Biochemist: A phenylalanine lies on one of the strands of our target, dihydrolipoamide acyltransferase from Lactococcus, and a 64-residue minibinder is designed to cover it.

The target sequence is MSEIKCGEIAFSHVTVDATNTAQALNSGSLPVFATPMMIALMENAAMRAISHHLEDTESSVGIQINVSHDLASPIGAEIIAKATVIAVDRRKITFEVEAKQGDKTIGKGTHTRFIVTNASFLNKISL

The starting binder is QKYSPETQKMIDYVKSDAPETIELLKANGQKSSRVTLEDDRIAIFIILDKNTDEWKLEIVEFDQ

Predicted structure:
């Protein structure tokens, strides 16, 4: 892998629809953007922020997520997640993550990913 | 060099967000950063132009 630097950023986006609500995921009863889906969008941004540093045989895996989901979003809302590299400790990369609906922050926090070799990682967990 | 409406929308969003990123880069003593989009055929670089001492955004296109 090449050198990852603090300040590297990625954006990811999704529109809230019937498939990514708390009701659809059975993580709540209301047709509002599901917290697990906000987290997935944040992870996607973080993964893509560093993917160009990795070899084809390497991946980053999520090892910690610590976020709040402060505002609900209805079906039809556009959600944008931003991930920013804020710390690099060898293969351990820490991100600030944030999700917005328009100009409103709907959730924020930190996320940590670890860079692994694909074959080695999968062999370690094989059944 | 036209981009899809979705890609252009994200480029415009990055431009509106850039001042926040520039403040982070200044605080870290950094002179550039890569912004990665969902459209992996491009990236946006936020760069301090040493000749003008002004921050600029450059779109880089990758040949797929």
């Amino acid at each position: 892998m090449s050198e990852i630097k603090c300040g590297e950023i990625a954006f990811s986006h999704v529109t809230v629809d019937a498939t990514n609500t708390a009701q659809a995921l059975n993580s709540g009863s209301l047709p509002v953007f599901a917290t697990p889906m906000m987290i997935a969008l944040m992870e996607n941004a973080a993964m893509r922020a560093i993917s160009h540093h990795l070899e084809d045989t390497e991946s980053s895996v999520g090892i910690q997520i610590n976020v709040s989901h402060d505002l609900a979003s209805p079906i039809g809302a556009e959600i944008i997640a931003k991930a920013t590299v804020i710390a690099v400790d060898r293969r351990k990369i820490t991100f600030e993550v944030e999700a917005k609906q328009g100009d409103k922050t709907i959730g924020k926090g930190t996320h940590t990913r670890f860079i692994v070799t694909n074959a080695s990682f999968l062999n370690k967990i094989s059944l | 060099q036209k981009y899809s409406p979705e890609t252009q929308k994200m480029i415009d969003y990055v431009k509106s967000d850039a001042p926040e990123t520039i403040e982070l880069l200044k605080a870290n003593g950094q002179k550039s950063s890569r912004v990665t989009l969902e459209d992996d055929r491009i990236a946006i670089f936020i760069i301090l132009d040493k000749n003008t001492d002004e921050w600029k955004l450059e779109i880089v296109e990758f040949d797929q």

How do they meet?

Structural biologist: All structures and binding effects here are computed, not measured. That phenylalanine is target F11, contacted by binder M10, Y13, V14 and D17 from the first helix. The binder's first strand pairs with the target backbone at I9 and F11 through R34 and T36.

Biochemist: Should K9E, Q30L and F62E together be considered a downgrade?

Structural biologist: No, a predicted upgrade, and this mutant becomes the working design. Binder position 9 loses its salt bridge to target E78. L30 still packs against target C6 but cannot make the glutamine's hydrogen bond, and position 62 stays out of contact. Elsewhere, binder E20 pairs with target K100, and binder L24 reaches target T84 and E96. No single mutation can take the credit.

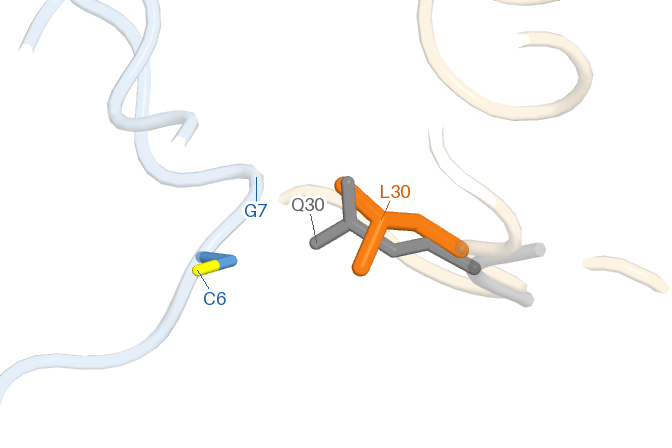
Q30L near target C6 and G7, with the old binder laid onto the new pose, the old side chain gray, the new one orange and target residues blue. Each close-up shows one of several predicted models, with close polar atoms joined by dashes; the text goes by what most predictions agree on, which may be fewer bonds.

Biochemist: Does V35I give better affinity than the working design has?

Structural biologist: No, about equal predicted affinity, so valine stays. Both branched side chains rest on target I9 and F11, and the extra carbon finds no new partner.

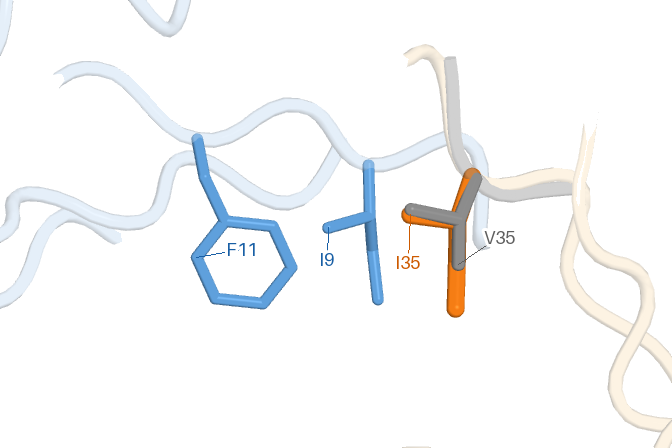
V35I beside target I9 and F11.

Biochemist: Would M10I, E23A and K50E be a step backward?

Structural biologist: No, a predicted step forward, and all three are kept. Binder I10 covers target I80 as well as F11, while positions 23 and 50 make no steady contact. The pose shifts: binder E9 settles on target I80, binder Y13 hydrogen-bonds to target E98, and binder E20 loses both its K100 salt bridge and its closeness to the like-charged E98. Better hydrophobic packing may contribute, but I10 is not tested alone.

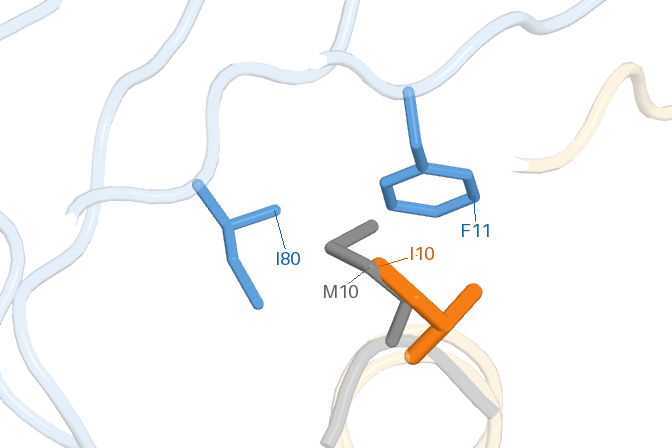
M10I with target F11 and I80, the old binder laid onto the new pose.

Biochemist: Explain what Y13M does to binding.

Structural biologist: It leaves predicted binding about unchanged, and tyrosine stays. Methionine loses the hydrogen bond to target E98 but still lies against F11, I80, K82 and K100. That suggests nonpolar packing matters more here than the hydroxyl.

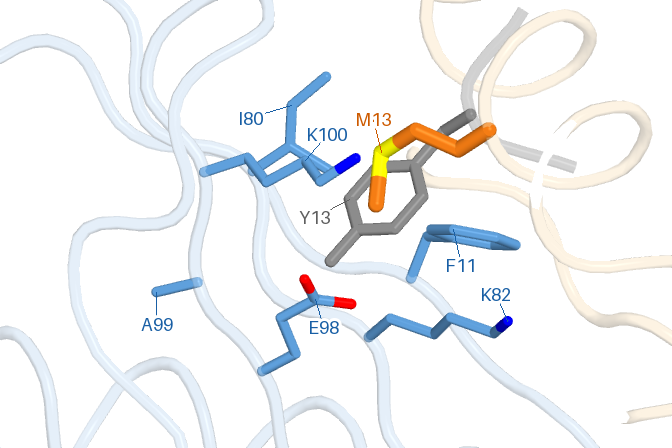
Y13M among target F11, I80, K82, E98 and K100.

Biochemist: Is the E9N, Y13E and L24F mutant a downgrade?

Structural biologist: Yes, a large one in the prediction. Binder N9 leaves target I80. E13 keeps target F11 and I80 but loses K82, K100 and E98, and binder T36 loses its backbone pairing with F11. Binder F24 adds contacts with target T84 and I86, which do not rescue it. A carboxylate on a hydrophobic patch is one plausible cost.

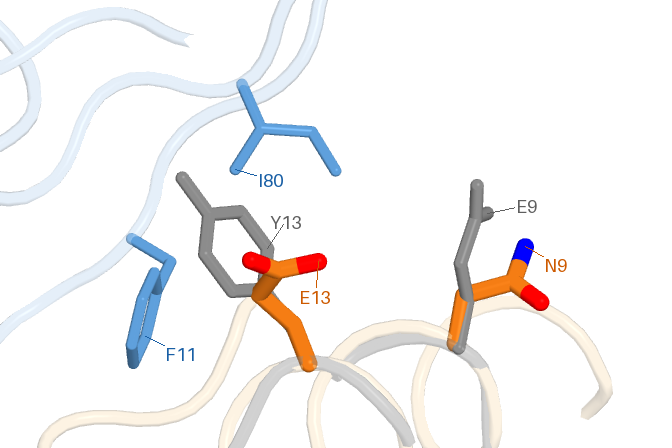
Y13E and E9N near target F11 and I80, the old binder laid onto the new pose.

Biochemist: Do Y13K, L24F and R34D improve affinity?

Structural biologist: No, predicted affinity is far poorer. The model cannot place this mutant reliably, so I can only describe what is replaced: binder Y13 on the F11 patch, L24 on target G7, and R34 against target H52. Lysine might be unwelcome near target K82 and K100.

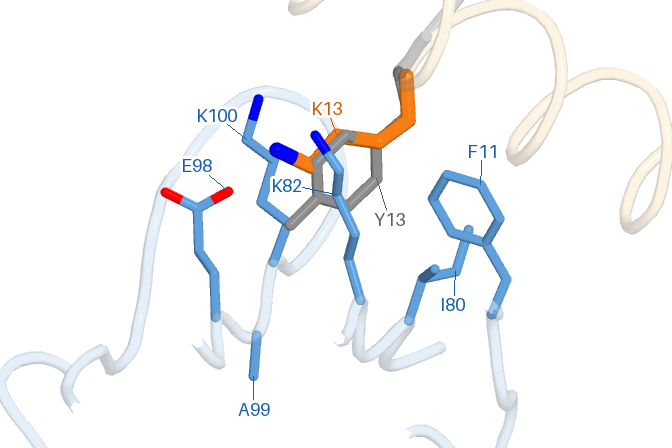
Y13K, laid onto the earlier pose, with target F11, I80, K82, E98 and K100.

Biochemist: Would L30K, V35I and T36H set the binder back?

Structural biologist: Yes, modelled binding worsens greatly. Binder K30 only grazes target K5, where leucine packed, and I35 loses target F11. H36 reaches target E8, A49 and H52 but gives up backbone pairing with F11. Since V35I alone is neutral, suspicion falls on the other two or the combination.

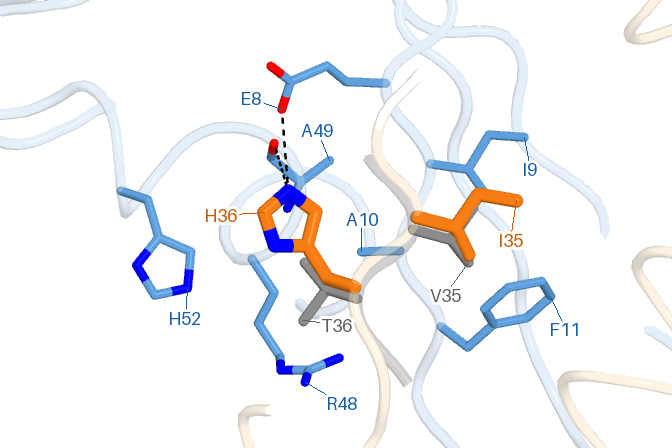
T36H and V35I with target E8, I9, F11, A49 and H52.

Biochemist: What do L25H, S33E and L37M do to binding?

Structural biologist: They are predicted to impair it severely, leaving no trustworthy pose. In the working design, binder L25 skims target C6 and G7, S33 hydrogen-bonds to the G7 backbone, and L37 makes a backbone hydrogen bond to target R48. Glutamate may be too large for serine's place.

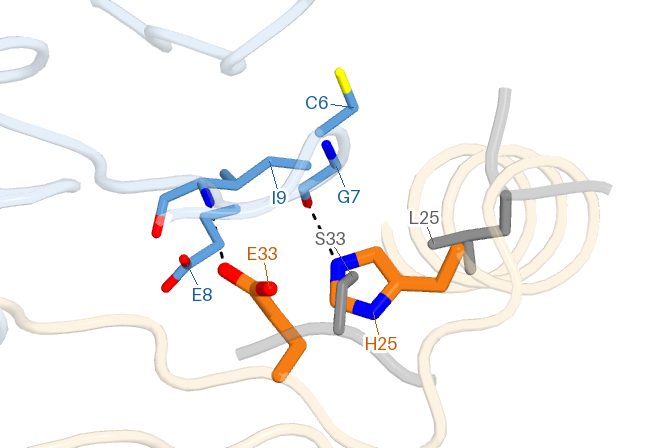
S33E and L25H near target C6, G7, E8 and I9.

Biochemist: Should we count L30K, S33N and D39I as a downgrade?

Structural biologist: Yes, a steep predicted one, again without a dependable pose. Binder D39 has only a glancing contact with target R48. However, lysine at 30 could repel target K5, and asparagine enlarges the side chain against G7.

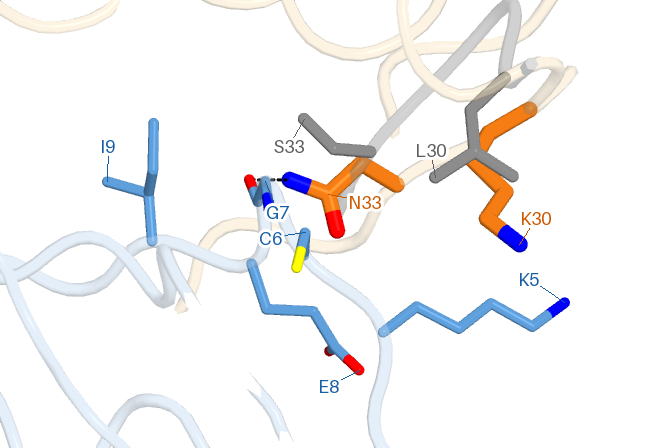
S33N and L30K near target K5, C6 and G7.

Biochemist: Is affinity better with Y13E, V35L and E38W?

Structural biologist: No, it is computed to be much poorer, and the binder docks differently. Binder W38, replacing a glutamate beside target H13 and R48, lies against target V14, M37, A40, L41 and N44. Binder E13 loses steady contact, and L35 moves from target I9 toward S12. A new hydrophobic patch apparently cannot make up for the original arrangement.

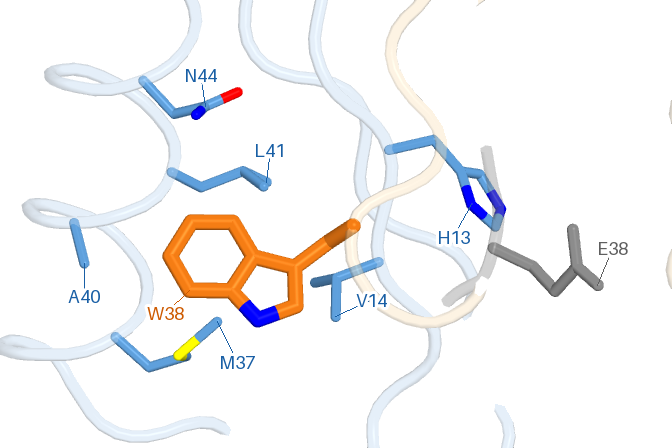
E38W with target H13, V14, M37, A40, L41 and N44, the old binder laid onto the new pose.

Biochemist: Would S33Y be a step backward?

Structural biologist: Yes, predicted binding falls sharply, and no reliable pose emerges. This time the mutation stands alone. Serine sits tight against target G7 and hydrogen-bonds to its backbone, so I infer there is little room there. That also fits the glutamate and asparagine mutants.

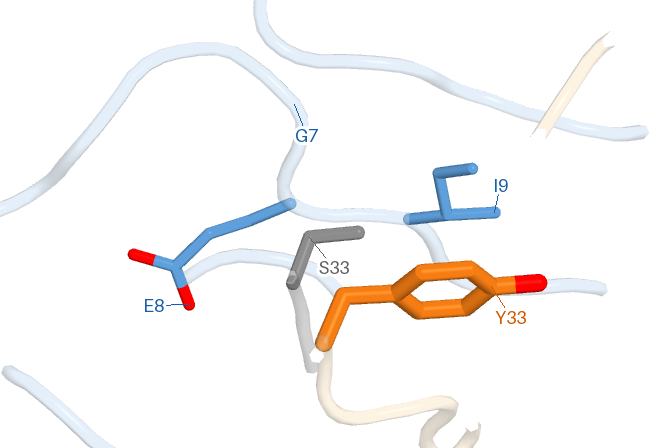
S33Y beside target G7, E8 and I9.

Biochemist: Explain the effect of Y13W, T21V and D40W.

Structural biologist: They impair predicted binding. Binder W13 keeps tyrosine's packing without the hydrogen bond to target E98, and V21 gains packing on target I9. W40 forfeits the salt bridge to target R48. Methionine at 13 loses the same hydrogen bond harmlessly, so the salt bridge is a reasonable suspect, though tryptophan's bulk could also matter.

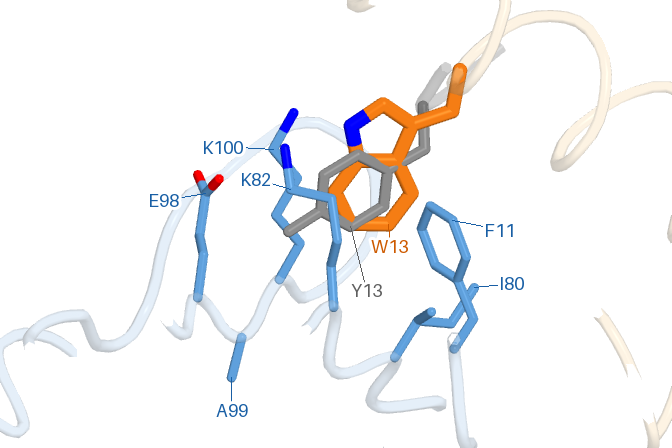
Y13W among target F11, I80, K82, E98 and K100.

Biochemist: Are Y13D, R34Y and L37M a downgrade?

Structural biologist: Yes, a major one by prediction, with the binder's placement uncertain. Aspartate offers little of tyrosine's nonpolar surface for target F11 and I80. The binder residues facing target H52 and R48 change too, so the cause remains open.

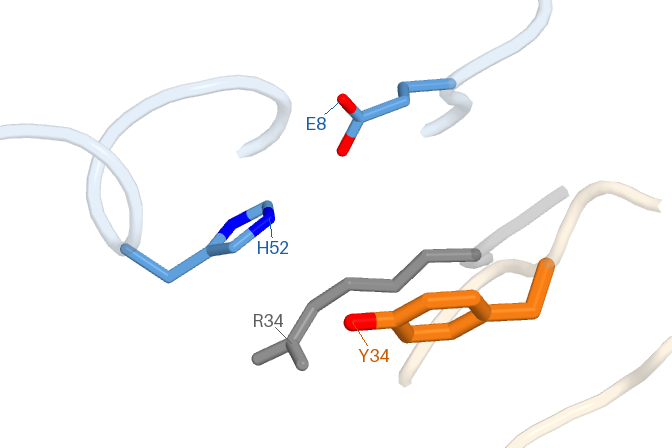
R34Y, laid onto the earlier pose, near target E8 and H52.

Biochemist: Do N28Q, D39Y and D40V raise affinity?

Structural biologist: No, expected affinity is far lower, and the model settles on no convincing pose. Binder N28 normally rests on target C6. The other mutations strip negative charge from beside target R48, including D40's salt bridge, which may explain part of the loss.

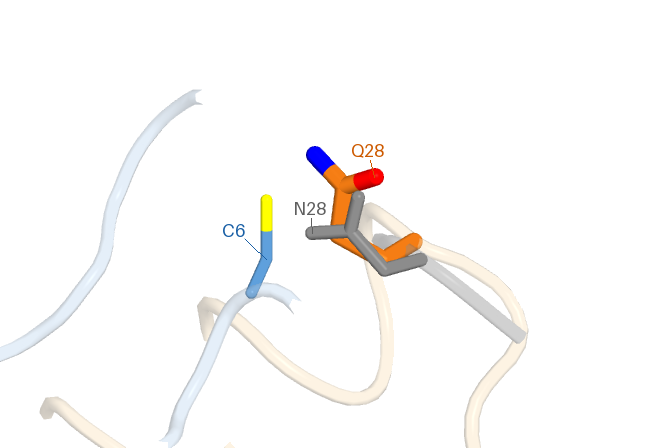
N28Q, laid onto the earlier pose, near target C6.

Biochemist: Would E6I take the binder backward?

Structural biologist: No, forward in the prediction, and it joins the working design. The glutamate makes no steady contact, whereas isoleucine packs against target H13 and E78. It probably helps by extending the helix's packing surface and removing a negative charge near E78.

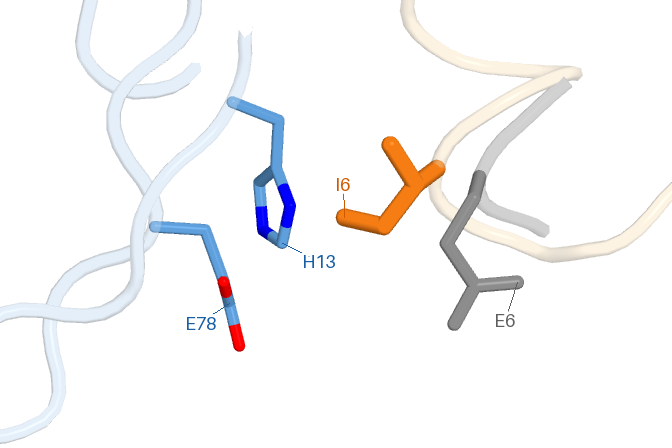
E6I with target H13 and E78.

Biochemist: What does L24I do to binding?

Structural biologist: It leaves modelled binding essentially unchanged, so leucine remains. The side chain trades contact with target G7 for neighboring C6, apparently an even exchange.

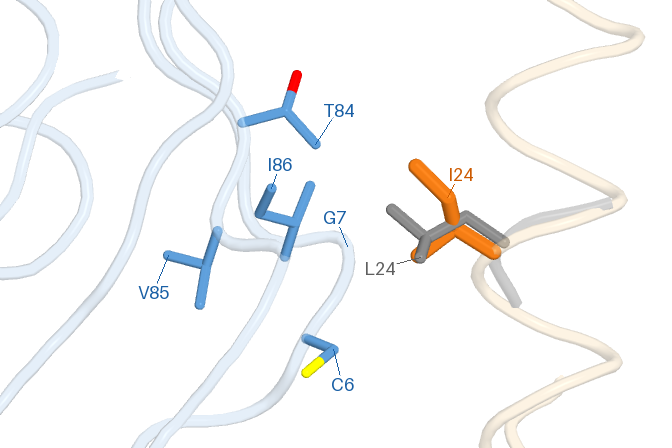
L24I near target C6, G7, T84 and I86.

Biochemist: Should T36D be considered a downgrade?

Structural biologist: Yes, a large predicted downgrade. Threonine pairs with the target backbone at I9 and F11 and packs on A10, while aspartate holds no steady contact. Binder R34 also loses its pairing with I9. Threonine's compact, branched shape favors strands and probably suits this spot, whereas aspartate is a poor strand former and costly to bury.

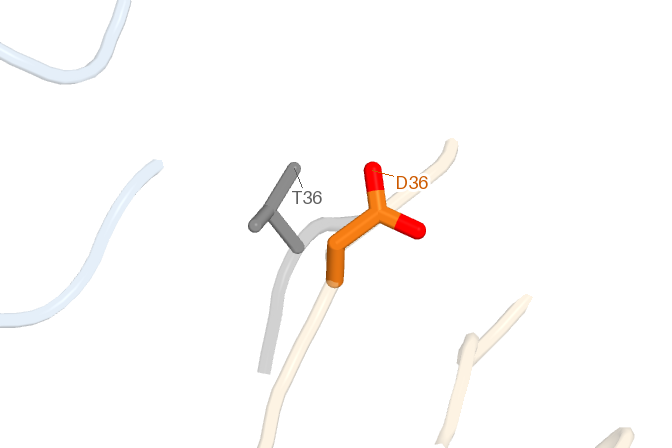
T36D, the old binder laid onto the new pose, with no target residue close enough to draw.

Biochemist: Do S16Q, R34L and T36K give better affinity?

Structural biologist: No, far poorer predicted affinity. Binder Q16 gains a hydrogen bond to target K100, and L34 keeps arginine's contacts. K36 preserves the strand pairing and adds hydrogen bonds to target R48 and S51, while binder E38 loses its bond to R48. Lysine near that arginine may be unfavorable, but the contacts do not explain so large a drop.

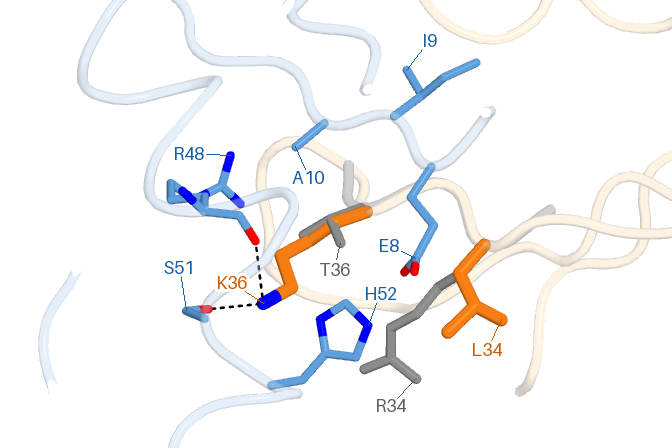
T36K and R34L with target I9, A10, R48, S51 and H52.

Biochemist: Which design comes out best overall?

Structural biologist: The one carrying E6I, K9E, M10I, E23A, Q30L, K50E and F62E. It is predicted to bind far better than the start, with a confidently modelled interface.

Its sequence is QKYSPITQEIIDYVKSDAPETIALLKANGLKSSRVTLEDDRIAIFIILDENTDEWKLEIVEEDQ

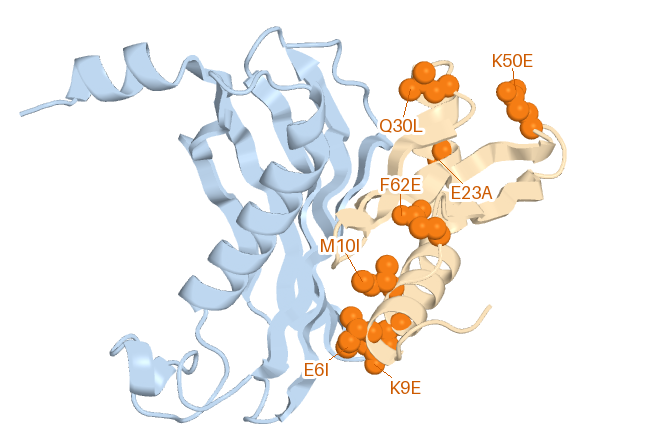
The final complex, target pale blue and binder pale orange, with side chains that differ from the start as orange spheres.

Biochemist: So what does this target want from a binder?

Structural biologist: The predictions favor nonpolar cover for target F11 and I80, supplied by binder I10, V14 and tyrosine or methionine at 13, with I6 extending it to target H13 and E78. They also favor a paired strand: small S33 against target G7, R34 and T36 bonded to the target backbone, and valine or isoleucine at 35. Around that core, binder L24, N28 and L30 pack along target K5 to G7, and binder D17 and D40 form salt bridges with target K82 and R48.

The clearest things to avoid are bulk at 33 and aspartate at 36. Charge at 13, lysine at 30, larger residues at 36 and loss of D40 also look unfavorable, though that evidence comes only from combined mutations.